Editing a nanobody against a Corynebacterium barstar domain protein

The starting design was a 121-residue nanobody (VHH) that the model could not place with confidence on its target, a barstar (barnase inhibitor) domain-containing protein from Corynebacterium. All structures and effects on binding described here were computed, not measured.

Target sequence, possibly one domain of the protein: MPTSISVSRIRSLDEFYASVMAQLEPSRSAPRNLDGLADVLREFHVTRINCSSWQLSVADSERVMHVLVDERIALVITP

Starting nanobody: QVQLVESGGGLVQPGGSLRLSCAASGFTPSFLFTYWVRQPPGKGLEWVSGINHAGNVIIYADSVEGRFTIIRDNDKKMVYLQMTSLKTEDTAVYYCAKGLFDGGKIQILYEGQGTQVTVSS

Here is the predicted structure of the unmutated complex.
Amino acid sequence: MPTSISVSRIRSLDEFYASVMAQLEPSRSAPRNLDGLADVLREFHVTRINCSSWQLSVADSERVMHVLVDERIALVITP
Amino acid sequence: QVQLVESGGGLVQPGGSLRLSCAASGFTPSFLFTYWVRQPPGKGLEWVSGINHAGNVIIYADSVEGRFTIIRDNDKKMVYLQMTSLKTEDTAVYYCAKGLFDGGKIQILYEGQGTQVTVSS
């Protein structure tokens, strides 16, 4: 079953990891890096992430976007 | 060197639909986003929507989310803005642009000449 999740106010990679994990399985520890994020997104069949208030740096944003491209996940942002 | 050409504007009634097209030529770095921005009568530029090169990262302004859909076709070097449920406040000149995405801030580096959208009964 494809899964769409919603997160908000993302100001760091660690905050993104925690927010994603809280939407999928809040009792589990959040991923600690981008590889862990990819694993979790794949495990839960995430296809779309909606985000209000995306505040990552350009460099961190590009790193996240690269993972999402590889995993075929859409990121939809409303500032 | 970079050219962005908008088309598809016109006169529509409220509740109507319209599809804008942006044809891009020339080279730009792949980390740039393609944006639709608009200038309503007597106002400054407003950000509408954006999409990255891969097409997997999409941004909408709150005022258009749910009504507008940005679409990318890299084979044709086209970006579209599908507009539905149009309102009179959507009346504006719409520009296709390329620029940086910096955590919710948009820096426009290239823009086209615009296409007029008028929503009026």
């Amino acid at each position: 079953m494809p899964t769409s999740i919603s997160v908000s106010r993302i100001r760091s990679l660690d905050e993104f990891y925690a927010s994603v994990m809280a939407q999928l399985e809040p009792s589990r520890s959040a991923p600690r890096n981008l590889d862990g994020l990819a694993d979790v997104l794949r495990e839960f069949h995430v296809t779309r992430i909606n985000c209000s208030s995306w505040q990552l740096s350009v460099a961190d944003s590009e790193r996240v976007m690269h993972v999402l491209v590889d995993e075929r996940i859409a990121l939809v942002i409303t500032p | 060197q970079v050219q962005l050409v908008e088309s598809g504007g016109g006169l529509v009634q409220p509740g109507g639909s319209l599809r804008l097209s942006c044809a891009a030529s020339g080279f730009t770095p792949s980390f740039l986003f393609t944006y639709w921005v608009r200038q309503p009568p007597g106002k400054g530029l407003e950000w509408v929507s954006g999409i990255n090169h891969a097409g997997n990262v999409i941004i909408y302004a709150d005022s258009v989310e749910g009504r507008f859909t940005i679409i990318r076709d890299n084979d044709k070097k086209m970006v579209y803005l599908q507009m539905t449920s149009l309102k009179t406040e959507d009346t504006a000149v719409y520009y296709c642009a390329k620029g940086l995405f910096d955590g919710g801030k948009i820096q426009i580096l290239y823009e086209g000449q615009g296409t007029q959208v008028t929503v009026s009964s």

Residues are numbered sequentially along each chain, without an antibody numbering scheme. Each candidate was compared with the reference, the best design up to that point.

The first candidate carried V57L, lengthening a side chain in the binder's CDR2 region. With the starting pose uncertain, the valine had no assignable partners. The candidate ranked lower, and the starting design remained the reference. The leucine version had no reliable placement either, so contacts cannot explain the difference.

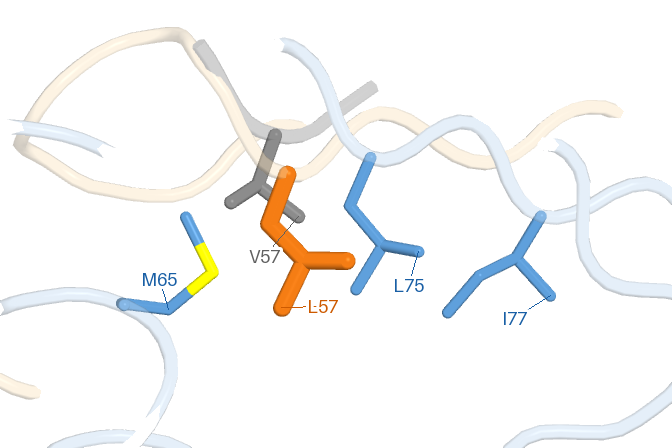
V57L near target M65, L75 and I77, with the old side chain in gray, the new one in orange and target residues in blue. Dashes in these pictures mark polar contacts in a single prediction; only those that persist from model to model count as bonds in the text.

G103N put a side chain on a CDR3 glycine whose partners were likewise unknown. This candidate ranked higher and became the reference. N103 made a main-chain hydrogen bond with target L56 and also bonded to the backbone of target S57. Replacing a flexible glycine may have steadied CDR3 in a shape that could pair with this target loop.

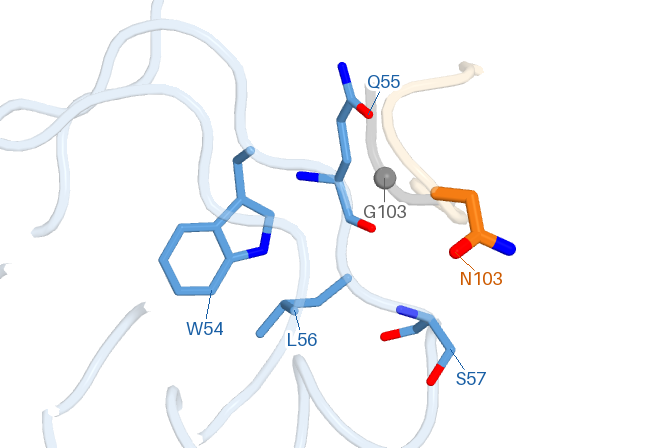
G103N beside target W54, Q55, L56 and S57.

In CDR2, A54Y placed a large aromatic residue where alanine had only grazed target V69. The edit was computed to be favorable and was kept. The tyrosine lay against V69 and hydrogen-bonded to target H66, while binder F31 gained contact with target V58. Tyrosine probably suited this helix because its ring could cover nonpolar surface while its hydroxyl reached a polar partner.

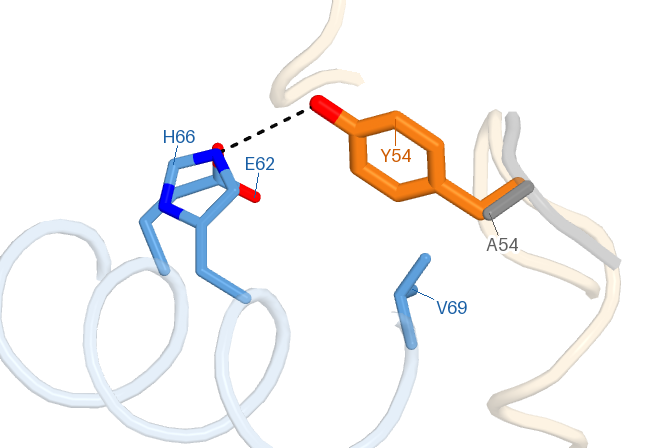
A54Y with target helix residues E62, H66 and V69.

F33L exchanged a CDR1 phenylalanine, which rested on target M65, for a smaller aliphatic residue. It ranked far worse and was dropped. Leucine held no consistent contact with the target. Methionine packs well against aromatic rings, and the position apparently needed the reach or flat face of phenylalanine as well as its hydrophobicity.

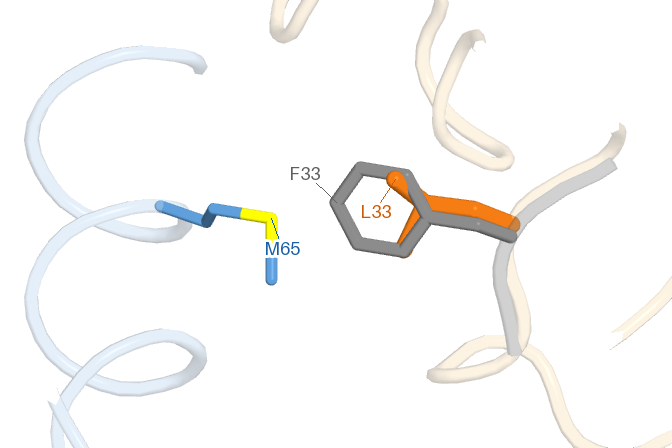
F33L next to target M65.

N52I made a polar CDR2 residue hydrophobic where it, too, lay against target M65. By the model, this candidate was much less likely to bind, so N52 stayed. Isoleucine still met M65, but binder F31 lost its contact with target V58. A branched side chain unable to hydrogen-bond may have disturbed the arrangement of CDR2 and the adjacent CDR1.

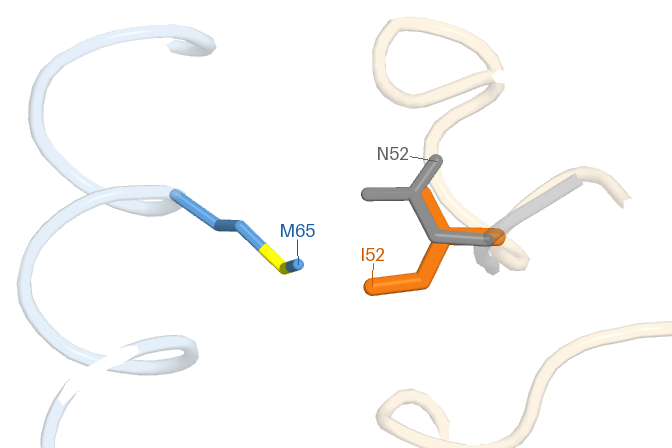
N52I alongside target M65.

V57I added a methylene group to the binder valine that now sat against target M65 and L75. The candidate underperformed in silico, and valine was retained. Isoleucine kept both partners, and binder Y54 gained contact with M65, but binder F33 lost its own. The extra bulk may have rearranged the packing around the methionine. A tight space would also fit the earlier result with leucine, although that pose was uncertain.

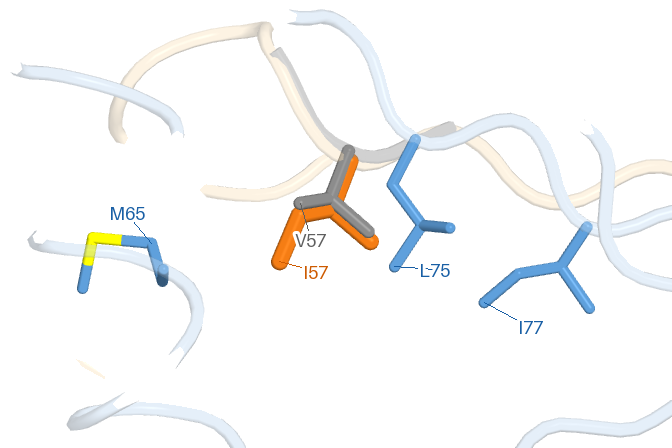
V57I among target M65, L75 and I77.

I58F changed a binder residue whose main chain was hydrogen-bonded to those of target L75 and I77, as in paired β-strands. It ranked far higher and was carried forward with G103N and A54Y. Phenylalanine made the same backbone bonds, so the contacts do not account for the large gain. The ring might have helped the paired strands sit together, but that is conjecture.

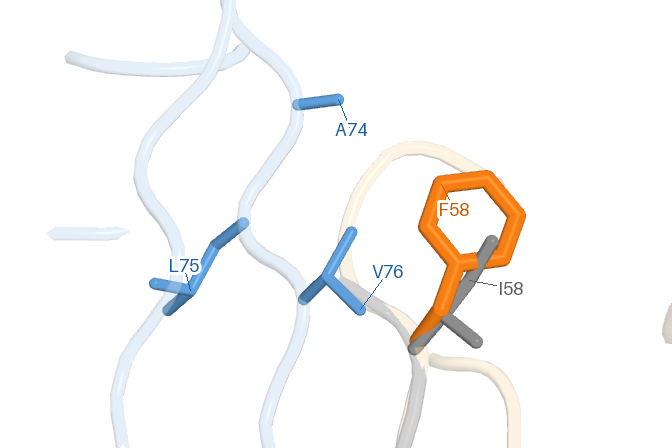
I58F by the target strand at A74, L75 and V76.

Back in CDR3, G104N replaced a glycine that shared a backbone hydrogen bond with target W54. The ranking was about the same, and the reference kept glycine. Asparagine preserved that bond, added hydrogen bonds to target S53 and the W54 backbone, and lay along S53, W54 and Q55. Binder F58 also gained contact with target A74 and V76. However, binder D102 and N103 lost their bonds to the backbones of target V58 and S57, respectively, so gains and losses may have cancelled.

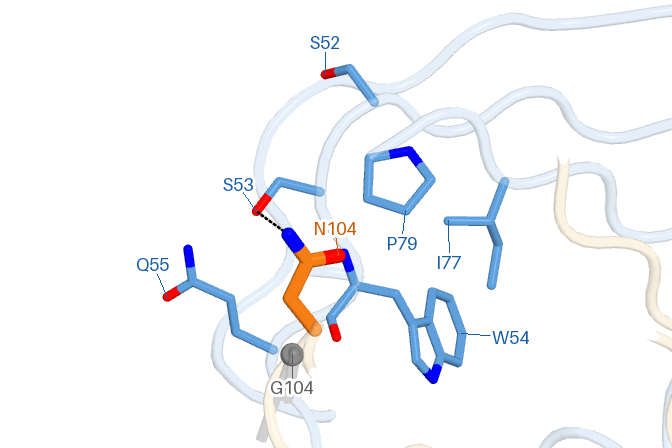
G104N with target S52, S53, W54, Q55, I77 and P79.

F101L removed a CDR3 ring that leaned on target W54 and I77. This candidate ranked roughly level with the reference and was not adopted. Leucine only brushed target W54, L56, V58 and I77, and the backbone bond between binder G104 and W54 disappeared. Loose hydrophobic contact seemed sufficient here, whereas the same substitution had been costly at binder position 33.

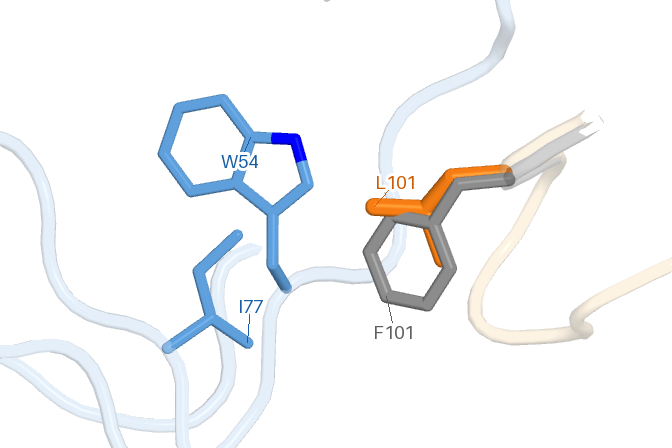
F101L near target W54 and I77.

I59N introduced an amide on the binder strand following CDR2, where isoleucine lay against target I77 and P79. The edit was computed to be strongly unfavorable and was discarded. The model could no longer settle on a placement for the nanobody. Both target residues have nonpolar side chains, so the isoleucine had probably provided a hydrophobic anchor that asparagine could not.

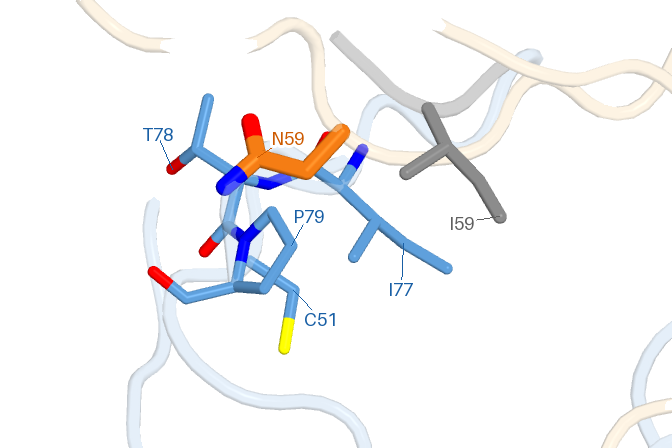
I59N laid onto the reference's pose, with target C51, I77, T78 and P79.

N52S shortened the CDR2 asparagine, which in this reference made only glancing contact with target M65. It ranked lower, leaving the reference unchanged. Serine touched M65 just as lightly, so the contacts offer no explanation. Since both a hydrophobic and a small polar replacement had fallen short, the amide may have helped to shape the binder's own loop.

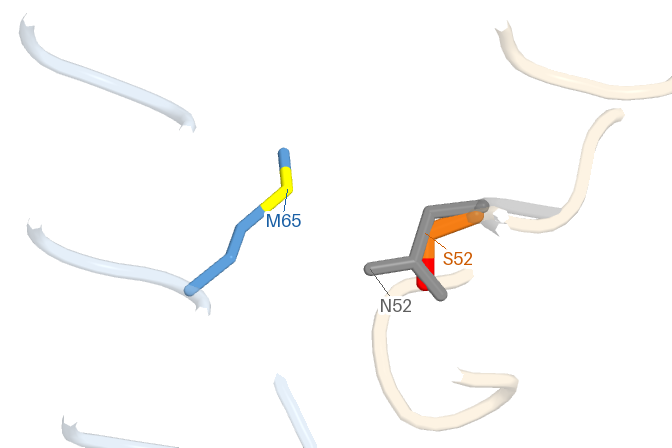
N52S beside target M65.

D102R reversed the charge of a CDR3 aspartate that sat against target V58 and hydrogen-bonded to its backbone. The candidate underperformed by a wide margin in silico and was set aside. Arginine kept the packing but lost the hydrogen bond. V58 lies near the start of a helix, where exposed backbone NH groups suit a short, negatively charged acceptor, a role that arginine presumably could not fill.

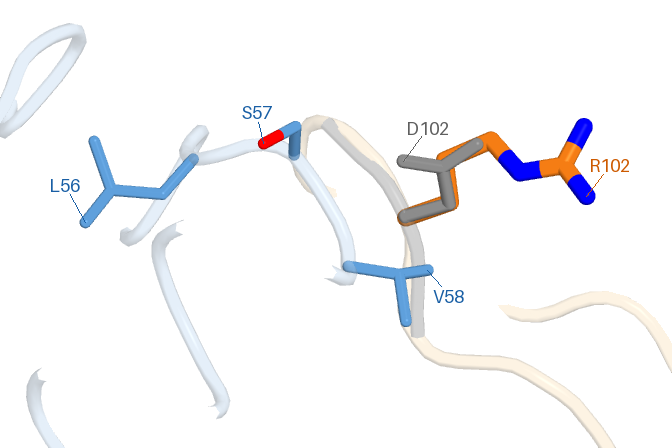
D102R with target L56, S57 and V58.

I59D put a short acidic side chain in place of the binder isoleucine covering target I77 and P79. It ranked far lower, and isoleucine stayed. As with asparagine, no dependable pose emerged. Burying a carboxylate against nonpolar residues would mean stripping away its water with little in return, a likely reason for the result.

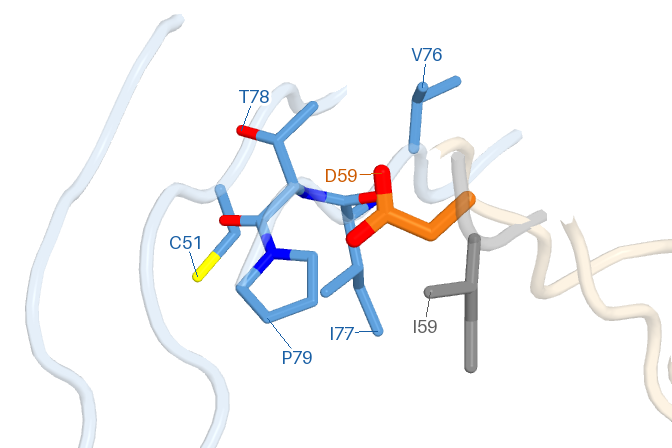
I59D laid onto the reference's pose, with target C51, V76, I77, T78 and P79.

In CDR1, S30M lengthened a residue that only skimmed target E62. The edit was computed to be about neutral and was not kept. Methionine found no lasting partner on the target, although binder F58 picked up contact with target V76. Position 30 appeared to lie at the rim of the interface, where its side chain mattered little.

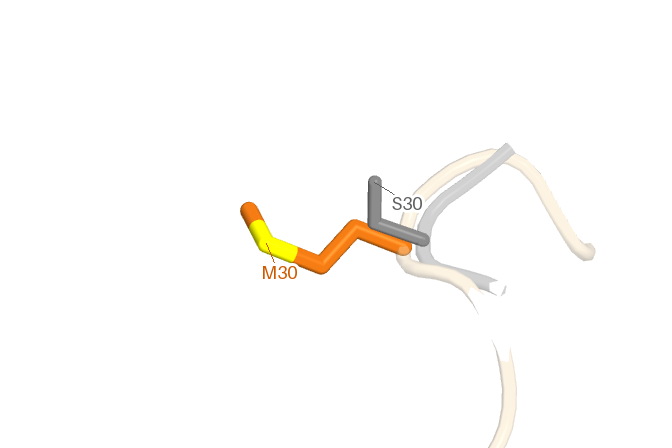
S30M, with no target residue close enough to be drawn.

I59E brought a longer acidic side chain to the binder position facing target I77 and P79. The model rated it much less likely to bind, and the reference stood. Glutamate reached I77 but not P79, and binder F101 lost its own contact with I77. Its extra methylene may have preserved some packing, but all three polar replacements pointed to a need for a hydrophobic residue here.

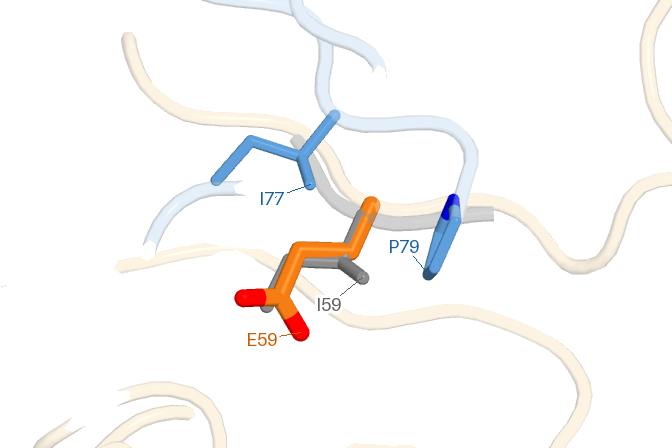
I59E next to target I77 and P79.

N103S shortened the CDR3 asparagine that bonded to the backbones of target L56 and S57. The ranking hardly moved, and asparagine was retained. Serine kept the main-chain bond with L56 and lost the bond to S57, while binder F58 gained contact with target V76. The S57 bond thus seemed dispensable, suggesting that the earlier gain over glycine owed more to backbone conformation than to the amide.

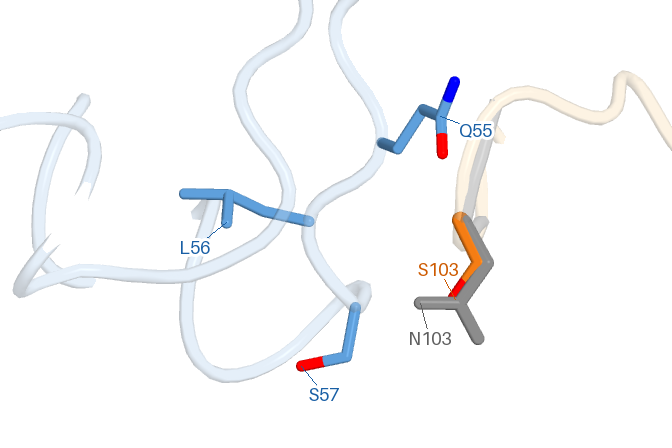
N103S beside target Q55, L56 and S57.

The best design overall combined A54Y, I58F and G103N. It ranked far higher than the starting nanobody and had a confidently predicted interface.

Final nanobody: QVQLVESGGGLVQPGGSLRLSCAASGFTPSFLFTYWVRQPPGKGLEWVSGINHYGNVFIYADSVEGRFTIIRDNDKKMVYLQMTSLKTEDTAVYYCAKGLFDNGKIQILYEGQGTQVTVSS

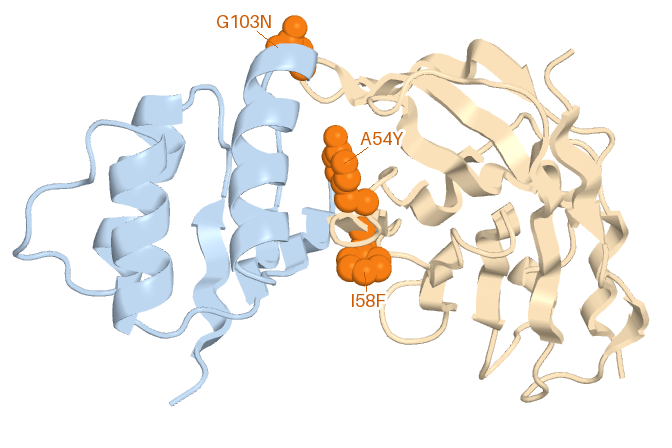
The final complex, with the target in pale blue, the binder in pale orange and the side chains from A54Y, I58F and G103N as orange spheres.

Taken together, the predictions favored a binder that paired its backbone with the target's strand, through binder N56, F58 and Y60 against target L75 and I77. Phenylalanine was much preferred to isoleucine at position 58, for reasons the contacts left open. Position 59 appeared to need a hydrophobic side chain over target I77 and P79, with binder W47 also resting on P79.

On the target's helix, the model favored aromatic binder residues: F33 on M65 and Y54 on H66 and V69, accompanied by F31 on V58 and E62. Nearby, it preferred a compact valine at binder position 57 and asparagine at 52. In CDR3, it favored the short acceptor D102 at target V58, and asparagine or serine at 103, whose main chain joined that of G104 in binding along the target's loop in the predicted complex.

The edits tried at binder positions 30, 101 and 104 made little predicted difference. What the predictions argued against was a polar or acidic residue at 59, arginine at 102, loss of the ring at 33, extra bulk at 57, and isoleucine or serine at 52.